Scientist: The target is the Skp1-related protein from Ditylenchus destructor, with this sequence: MESEEAGPGPVSTSQMLACETSSRNIIACKTADGDTVHVEIEVMNQSKAFKEAAEQPDFTVFSAETVKTPIFIKIVDWCRQRIGVPEPVVRTDPRTGQRIWFKLTEYEKKFFAIPVPEIVEIMESAKQMQVESLYIYCAQSMANRIKNMTPEEIRQTLGLEDDLTLKEKFKIRKEHRSRMVKGDRRLKY

The starting minibinder is: MREIRTLESAADALMEAVRAGAEFALLLLRYITEQYKRQVEREGSSAYAERKIREYERFLDEEDRRR

A model of the two together, with the target as the first chain:
């Protein structure tokens, strides 16, 4: 038994007994919706933005000012699953230049079984919170989800208006071809 | 400013998707980049917006050279 049990105020022993399973330092996190979400510090340490904010001497509340509550809760859940998991290593096939995709766990498959606009929102929020593992997996999920879509389908899915004229699009395609390889006329087209 | 952020978010996501293997989306990224440039011009350029435009254009040029 630790000597701290011998000298505790009324609550110290119960905090010690719970430390490995449920007792954690808890931090208040304010979201863009104005909600407060209470999260274990160990979980929030998966966010580099949190770690940097927590270095401030007066730190009492983490402000996720740009992240709405539903998205914040999903990011927290992701962070909880990453405790003790090594950071993912992005690999690229040296012959093709294509990224070698991670094989998803059942948790990860369920996590990304959401609409593409939500994946984009999570990706933005992961960038702002500096949860790099989530950003990396969001990029892969985006690529996988759109790989069989037409440009029109992608534009519609992302809610993007198409305000370019056919003449403007033709100019862009022409400039694209002319920049491919300098000095080789066959490749300008 | 919301239209600029929507275009920026889409461009960032498409750029990362192309890096992850969605090369067919490159033409769409060119269109979105042009729309972003036009919106920045309408609403007033900033150092931040100019850096984003250079980032997208550099990425697009690099992808062209891979052929």
């Amino acid at each position: 038994m630790e000597s701290e049990e011998a000298g505790p105020g009324p609550v110290s022993t119960s905090q010690m007994l719970a430390c490995e399973t449920s007792s954690r330092n808890i931090i208040a996190c304010k979201t863009a919706d104005g909600d407060t979400v209470h999260v274990e510090i160990e979980v929030m340490n998966q966010s580099k933005a949190f770690k940097e904010a927590a270095e401030q001497p007066d730190f009492t509340v983490f402000s996720a000012e740009t992240v709405k509550t539903p998205i914040f809760i999903k990011i927290v859940d992701w962070c909880r699953q990453r405790i003790g998991v090594p950071e993912p290593v992005v690999r690229t096939d040296p012959r093709t230049g294509q990224r070698i995709w991670f094989k998803l766990t059942e948790y990860e498959k369920k996590f990304f079984a959401i609409p593409v606009p939500e994946i984009v929102e999570i990706m933005e929020s992961a960038k702002q919170m500096q949860v790099e593992s989530l950003y990396i997996y969001c990029a892969q999920s985006m690529a996988n989800r759109i790989k069989n879509m037409t440009p029109e389908e992608i534009r519609q899915t992302l809610g993007l208006e198409d305000d370019l004229t056919l003449k403007e699009k033709f100019k862009i395609r022409k400039e694209h071809r002319s920049r491919m390889v300098k000095g080789d006329r066959r490749l300008k087209y | 400013m919301r239209e600029i952020r929507t275009l920026e978010s889409a461009a960032d996501a498409l750029m990362e998707a192309v890096r992850a293997g969605a090369e067919f989306a490159l033409l769409l990224l060119r269109y979105i980049t042009e729309q972003y440039k036009r919106q920045v011009e309408r609403e007033g350029s900033s150092a931040y917006a100019e850096r984003k435009i250079r980032e997208y254009e550099r990425f697009l040029d690099e992808e062209d050279r891979r052929r």

Colleague: All structures and changes in binding here are computed predictions, and none is confirmed by measurement.

Scientist: What happens with isoleucine in place of Leu27, on the binder's second helix?

Colleague: That swap is predicted to destabilize the complex. Leucine rests against target Arg173, and isoleucine also reaches His176 and Met180, while binder Arg67 loses Met180. The wider contact doesn't explain the result, though isoleucine's branch near the backbone may suit a helix less well. The starting design remains the current lead.

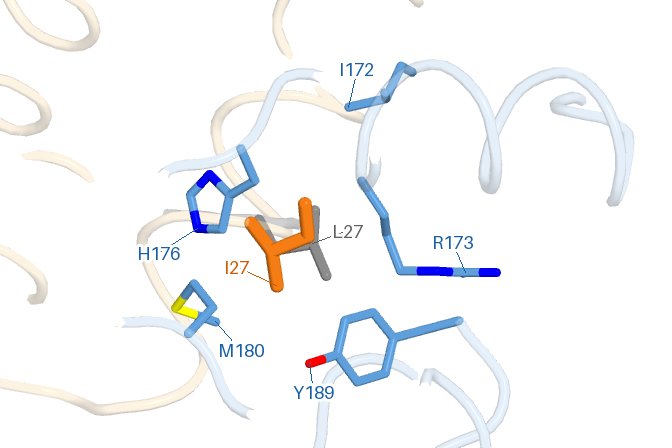
Isoleucine in place of Leu27 near target Arg173, His176 and Met180, with the old side chain gray, the new one orange and target residues blue. Throughout, dashed lines are the polar contacts of just the one model drawn; the text goes by what most predictions agree on, which may be fewer bonds.

Scientist: And asparagine in place of Leu27?

Colleague: It gives a poorer predicted binder. Asparagine gives up target Arg173 and only grazes Leu187, and binder Ala20 loses its backbone hydrogen bond to target Trp101. A short polar group probably cannot cover the nonpolar stem of Arg173 as leucine does.

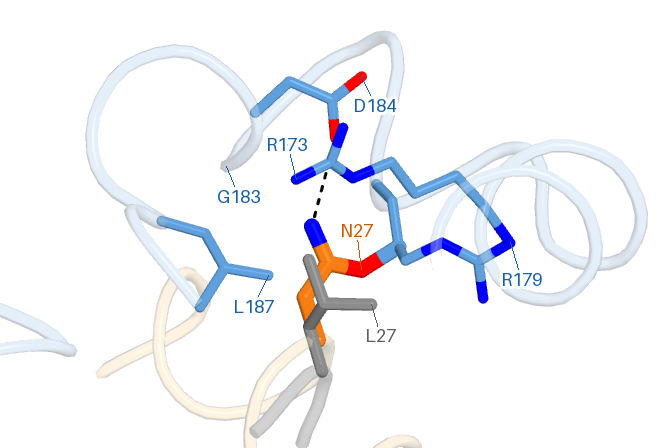
Asparagine in place of Leu27, with target Arg173, Arg179 and Leu187.

Scientist: What about glutamine in place of Phe24, near the start of that helix?

Colleague: This design is predicted to bind far more tightly. Phenylalanine lies against target Ile146, Lys147 and Ile154. Glutamine stays against Lys147 and hydrogen bonds to the backbone of Ile146 and Lys147. A target helix ends there, so its exposed backbone plausibly prefers an amide to a ring. Although binder Gln35 loses its hydrogen bond to target Arg155, this becomes the current lead.

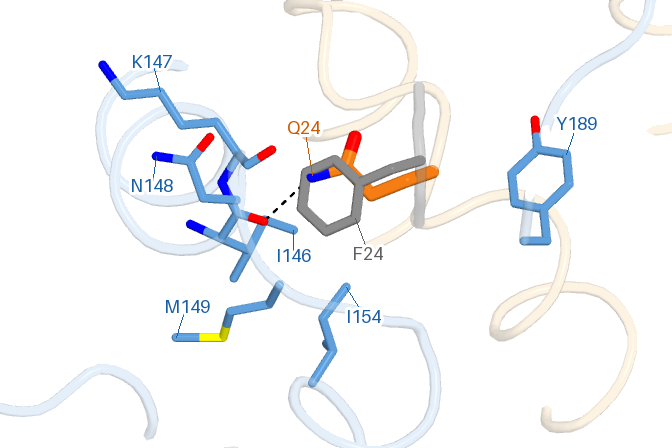
Glutamine in place of Phe24, with target Ile146, Lys147, Asn148 and Ile154.

Scientist: With Gln24 carried forward, how does tyrosine in place of Leu27 do?

Colleague: It is predicted to be deleterious. Leucine now touches target Pro151, Arg173 and His176. Tyrosine keeps those and adds Ile172 and Tyr189, but neighboring binder Leu28 comes off Pro151. The ring may be too bulky to let the helix settle.

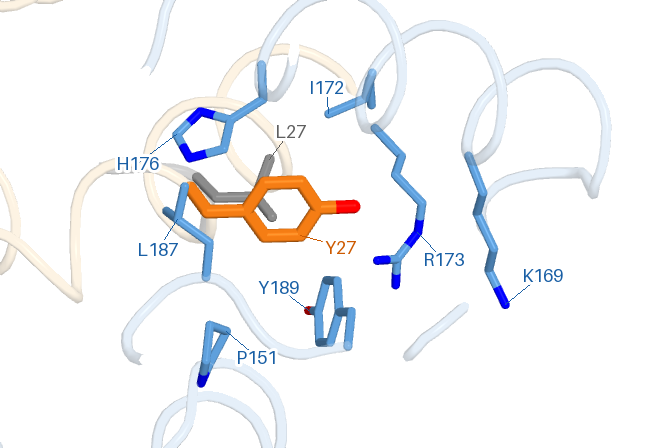
Tyrosine in place of Leu27, with target Pro151, Ile172, Arg173, His176 and Tyr189.

Scientist: On the binder's first helix, what does glutamate in place of Asp12 do?

Colleague: It is predicted to destabilize the complex severely. Both acids form a salt bridge with target Lys127, and glutamate even avoids the nearby negative charge of Glu124, so the local contacts don't account for it. Farther along, binder Leu14 loses target Leu158 and binder Ala17 loses Met142, but whether that matters is unclear.

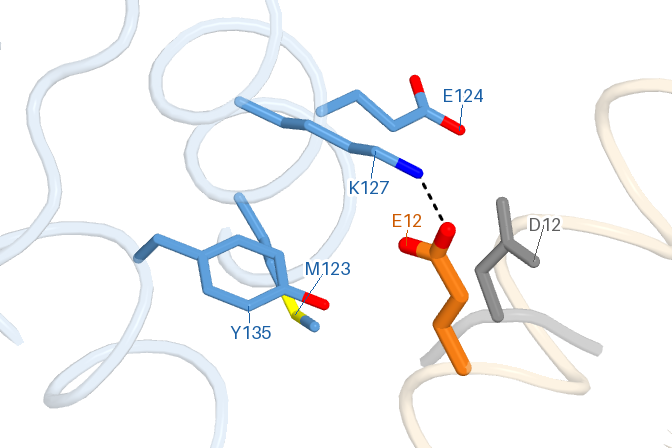
Glutamate in place of Asp12, with target Met123, Glu124, Lys127 and Tyr135.

Scientist: Suppose the second helix has arginine in place of Glu34.

Colleague: The charge reversal is predicted to be neutral. Either side chain leans on target Leu164 and Ile172, which suggests that its carbon stem matters more than its tip. The current lead keeps glutamate.

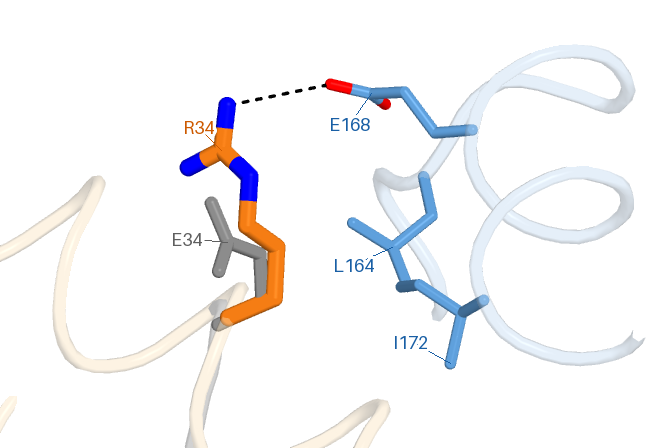
Arginine in place of Glu34, with target Leu164, Glu168 and Ile172.

Scientist: A turn earlier, what about glutamine in place of Arg30?

Colleague: Predicted binding is about the same. Glutamine preserves the hydrogen bond to target His176 and removes a positive charge near Arg179, but gives up Ile172. Binder Leu26 and Leu27 also lose His176. Gains and losses may cancel, and Arg30 stays.

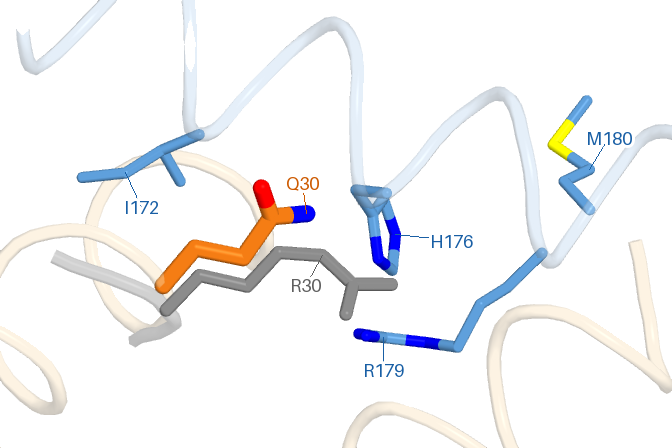
Glutamine in place of Arg30, with target Ile172, His176 and Arg179.

Scientist: How does the first helix take serine in place of Ala17?

Colleague: That is predicted to be harmless, though it isn't carried forward. Alanine touches target Met142 and Ala143, and serine retains only Ala143. Serine is probably small enough to fit, and its hydroxyl finds no hydrogen bond on the target.

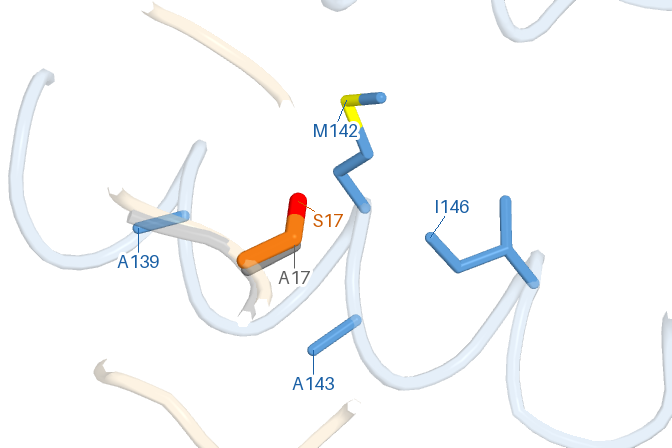
Serine in place of Ala17, with target Ala139, Met142, Ala143 and Ile146.

Scientist: What does phenylalanine in place of Leu27 give?

Colleague: A design predicted to bind more weakly. Where leucine meets target Pro151, Arg173 and His176, the ring makes no lasting contact. Its binder neighbors let go too, Leu26 of His176 and Leu28 of Pro151. The site seems to select for leucine's shape as well as its nonpolar character.

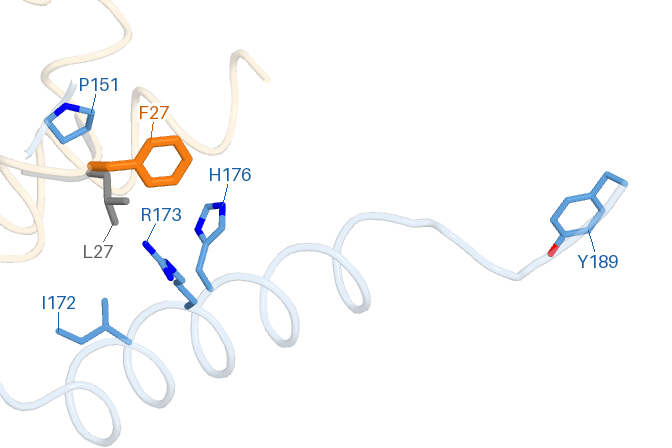
Phenylalanine in place of Leu27, with target Pro151, Arg173 and His176.

Scientist: Farther along the second helix, what about leucine in place of Gln35?

Colleague: This step is predicted to stabilize the complex, and it becomes the current lead. Glutamine hydrogen bonds to Asp163 and the Glu161 backbone in a target loop, and touches Leu164. Leucine keeps only Leu164, a natural nonpolar partner.

The binder also settles differently. On its first helix, Glu3 gains target Leu160 and a hydrogen bond to the Glu161 backbone, and Arg5 reaches Glu124, while Ala10, Ala13 and Leu14 lose Leu160, Val120 and Leu158, respectively. The benefit may owe as much to this rearrangement as to the leucine's own contact.

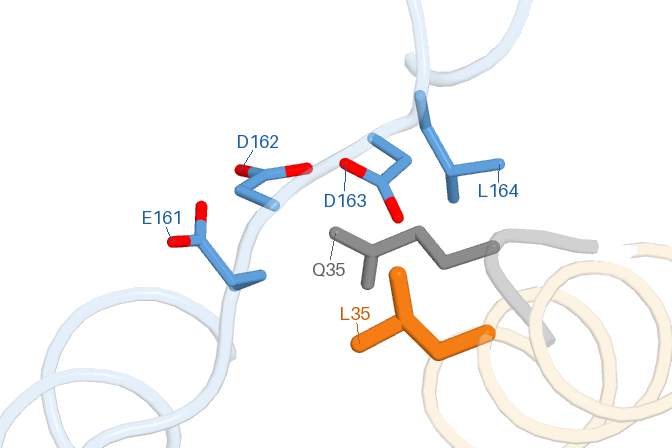
Leucine in place of Gln35, with target Glu161, Asp162, Asp163 and Leu164.

Scientist: Now that Gln24 and Leu35 are both present, how does tyrosine in place of Leu27 fare?

Colleague: Here it makes a much poorer predicted binder. Tyrosine adds target Pro151 and Ile172 to leucine's Arg173 and His176. However, binder Arg5 loses target Glu124, and binder Thr6 loses Val120 and a backbone hydrogen bond with Glu124. Accommodating the ring may disturb the first helix.

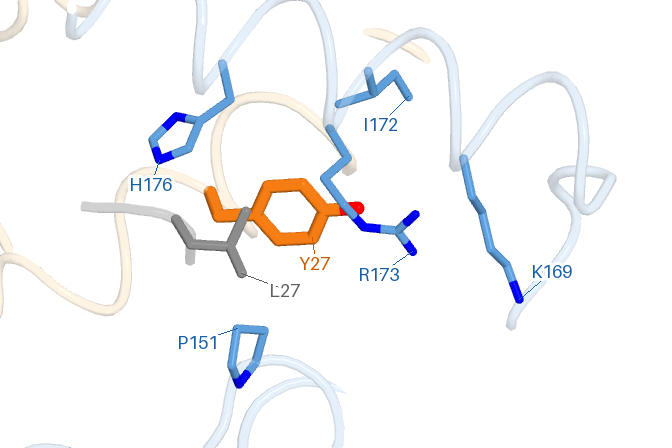
Tyrosine in place of Leu27, with target Pro151, Ile172, Arg173 and His176.

Scientist: And valine in place of Glu23, at the start of the second helix?

Colleague: It is predicted to be very harmful. Neither residue holds a consistent contact with the target, yet the binder repositions: its Glu3 leaves target Leu160 and Glu161, and its Thr6 leaves Val120. The effect looks indirect, perhaps because glutamate suits the beginning of a helix better than valine does.

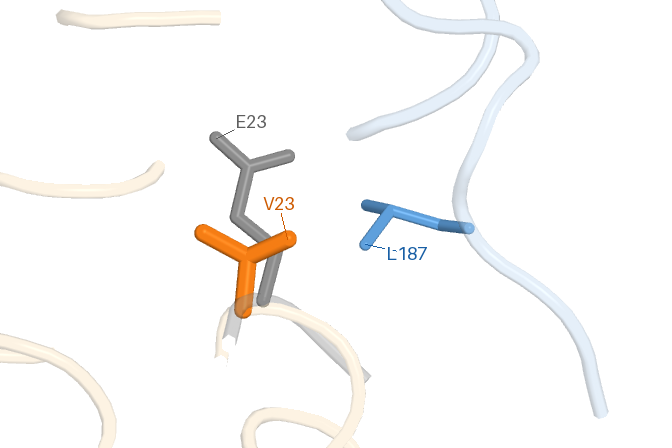
Valine in place of Glu23, with target Leu187 and the old binder overlaid on the new pose.

Scientist: What about isoleucine in place of Leu35?

Colleague: That design is predicted to bind far more weakly. Both isomers touch target Leu164, and binder Arg30 and Tyr31 even gain Ile172. But binder Glu3 again loses Leu160 and Glu161, and Thr6 loses Val120. Branching next to the backbone may alter how the binder meets the target loop.

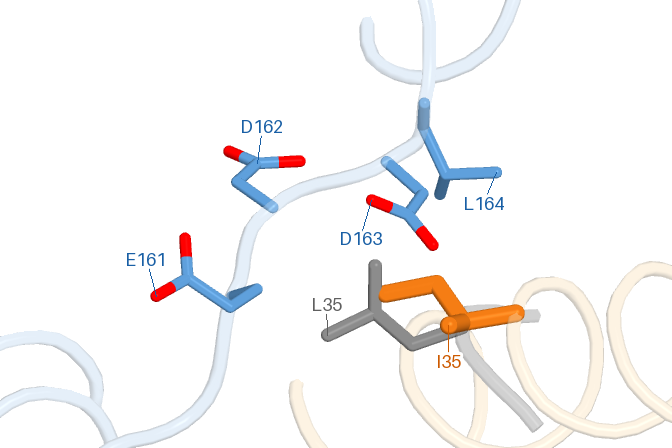
Isoleucine in place of Leu35, with target Glu161, Asp162, Asp163 and Leu164.

Scientist: Toward the end of that helix, does lysine in place of Arg42 matter?

Colleague: The swap is predicted to be neutral. Arginine forms a salt bridge with target Asp163, and lysine pairs with Glu161 as well, while binder Tyr31 loses a hydrogen bond to Asp162. Either positive residue appears to suit this acidic loop, and Arg42 stays.

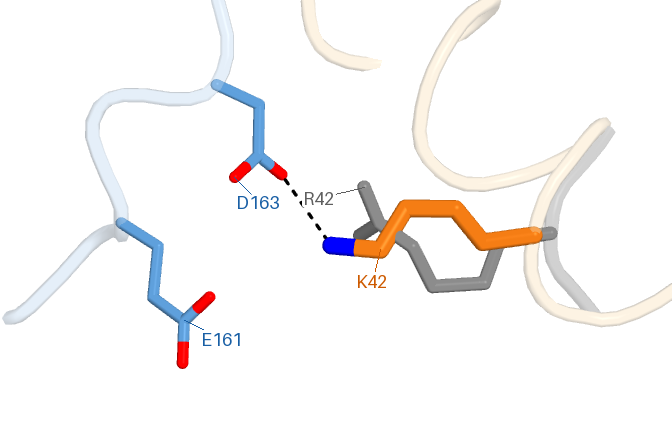
Lysine in place of Arg42, with target Glu161 and Asp163.

Scientist: How about phenylalanine in place of Leu35?

Colleague: It is neither a better nor a poorer predicted binder. The ring keeps target Leu164 and adds Arg155 and Asp162, while binder Thr6 loses Leu160 and binder Leu27 loses Arg173. There seems to be room for a larger group that, like leucine, branches away from the backbone. The current lead is unchanged.

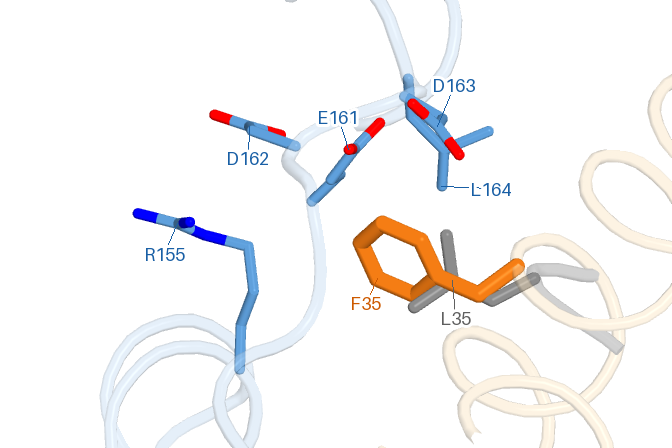
Phenylalanine in place of Leu35, with target Arg155, Asp162 and Leu164.

Scientist: Near the binder's N terminus, what does tyrosine in place of Glu3 do?

Colleague: It is predicted to be deleterious. Glutamate lies along target Leu160 and Glu161 and hydrogen bonds to the Glu161 backbone. Tyrosine bonds to Asp163 instead, and the binder moves, with Arg5 and Thr6 losing target Glu124 and Thr6 also losing Val120. Glu3 probably helps fasten this end of the helix.

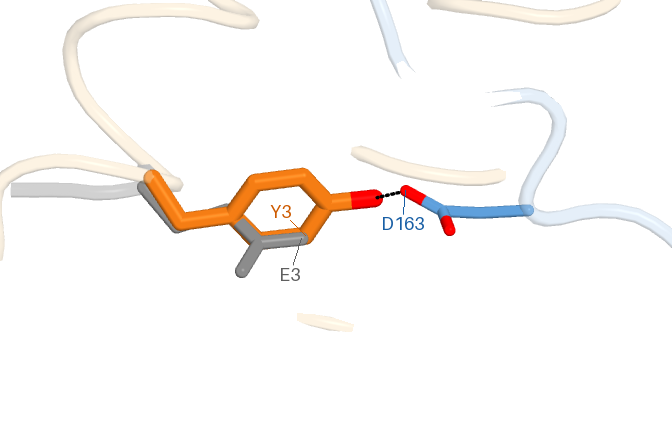
Tyrosine in place of Glu3, with target Asp163 and the old binder overlaid on the new pose.

Scientist: Which design comes out best overall?

Colleague: The one with glutamine in place of Phe24 and leucine in place of Gln35. It is a far better predicted binder than the start, with a confidently modelled interface. Its sequence is: MREIRTLESAADALMEAVRAGAEQALLLLRYITELYKRQVEREGSSAYAERKIREYERFLDEEDRRR

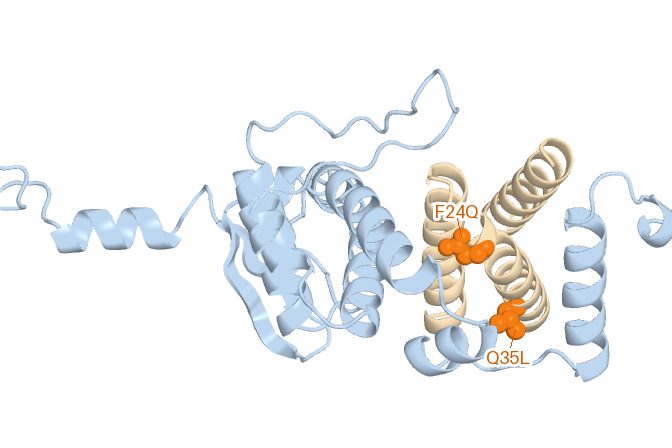
The final complex, with the target pale blue, the binder pale orange and the side chains that differ from the start as orange spheres.

Scientist: So what does this target want from a binder?

Colleague: On the binder's second helix, the predictions favor glutamine at 24, beside the target's Ile146 to Asn148 stretch, where it hydrogen bonds to Asn148 in the final model. They favor leucine at 27, against Arg173 and His176, and leucine or phenylalanine at 35, against Leu164. Position 30 accepts arginine or glutamine bonding to His176, 34 a long side chain of either charge, and 42 either arginine or lysine facing the acidic loop.

On the first helix, they favor Glu3 at the target's Glu161 backbone, aspartate at 12, which ends up bonded to target Tyr135, and a small residue at 17. Binder Thr6 against target Val120 also looks worth preserving, since several poorer predicted binders lose that contact.

The predictions disfavor isoleucine, asparagine, tyrosine or phenylalanine at 27, isoleucine at 35, valine at 23, glutamate at 12 and tyrosine at 3. Extra contacts at one position seem to be worth little when the rest of the binder has to loosen its hold to make them.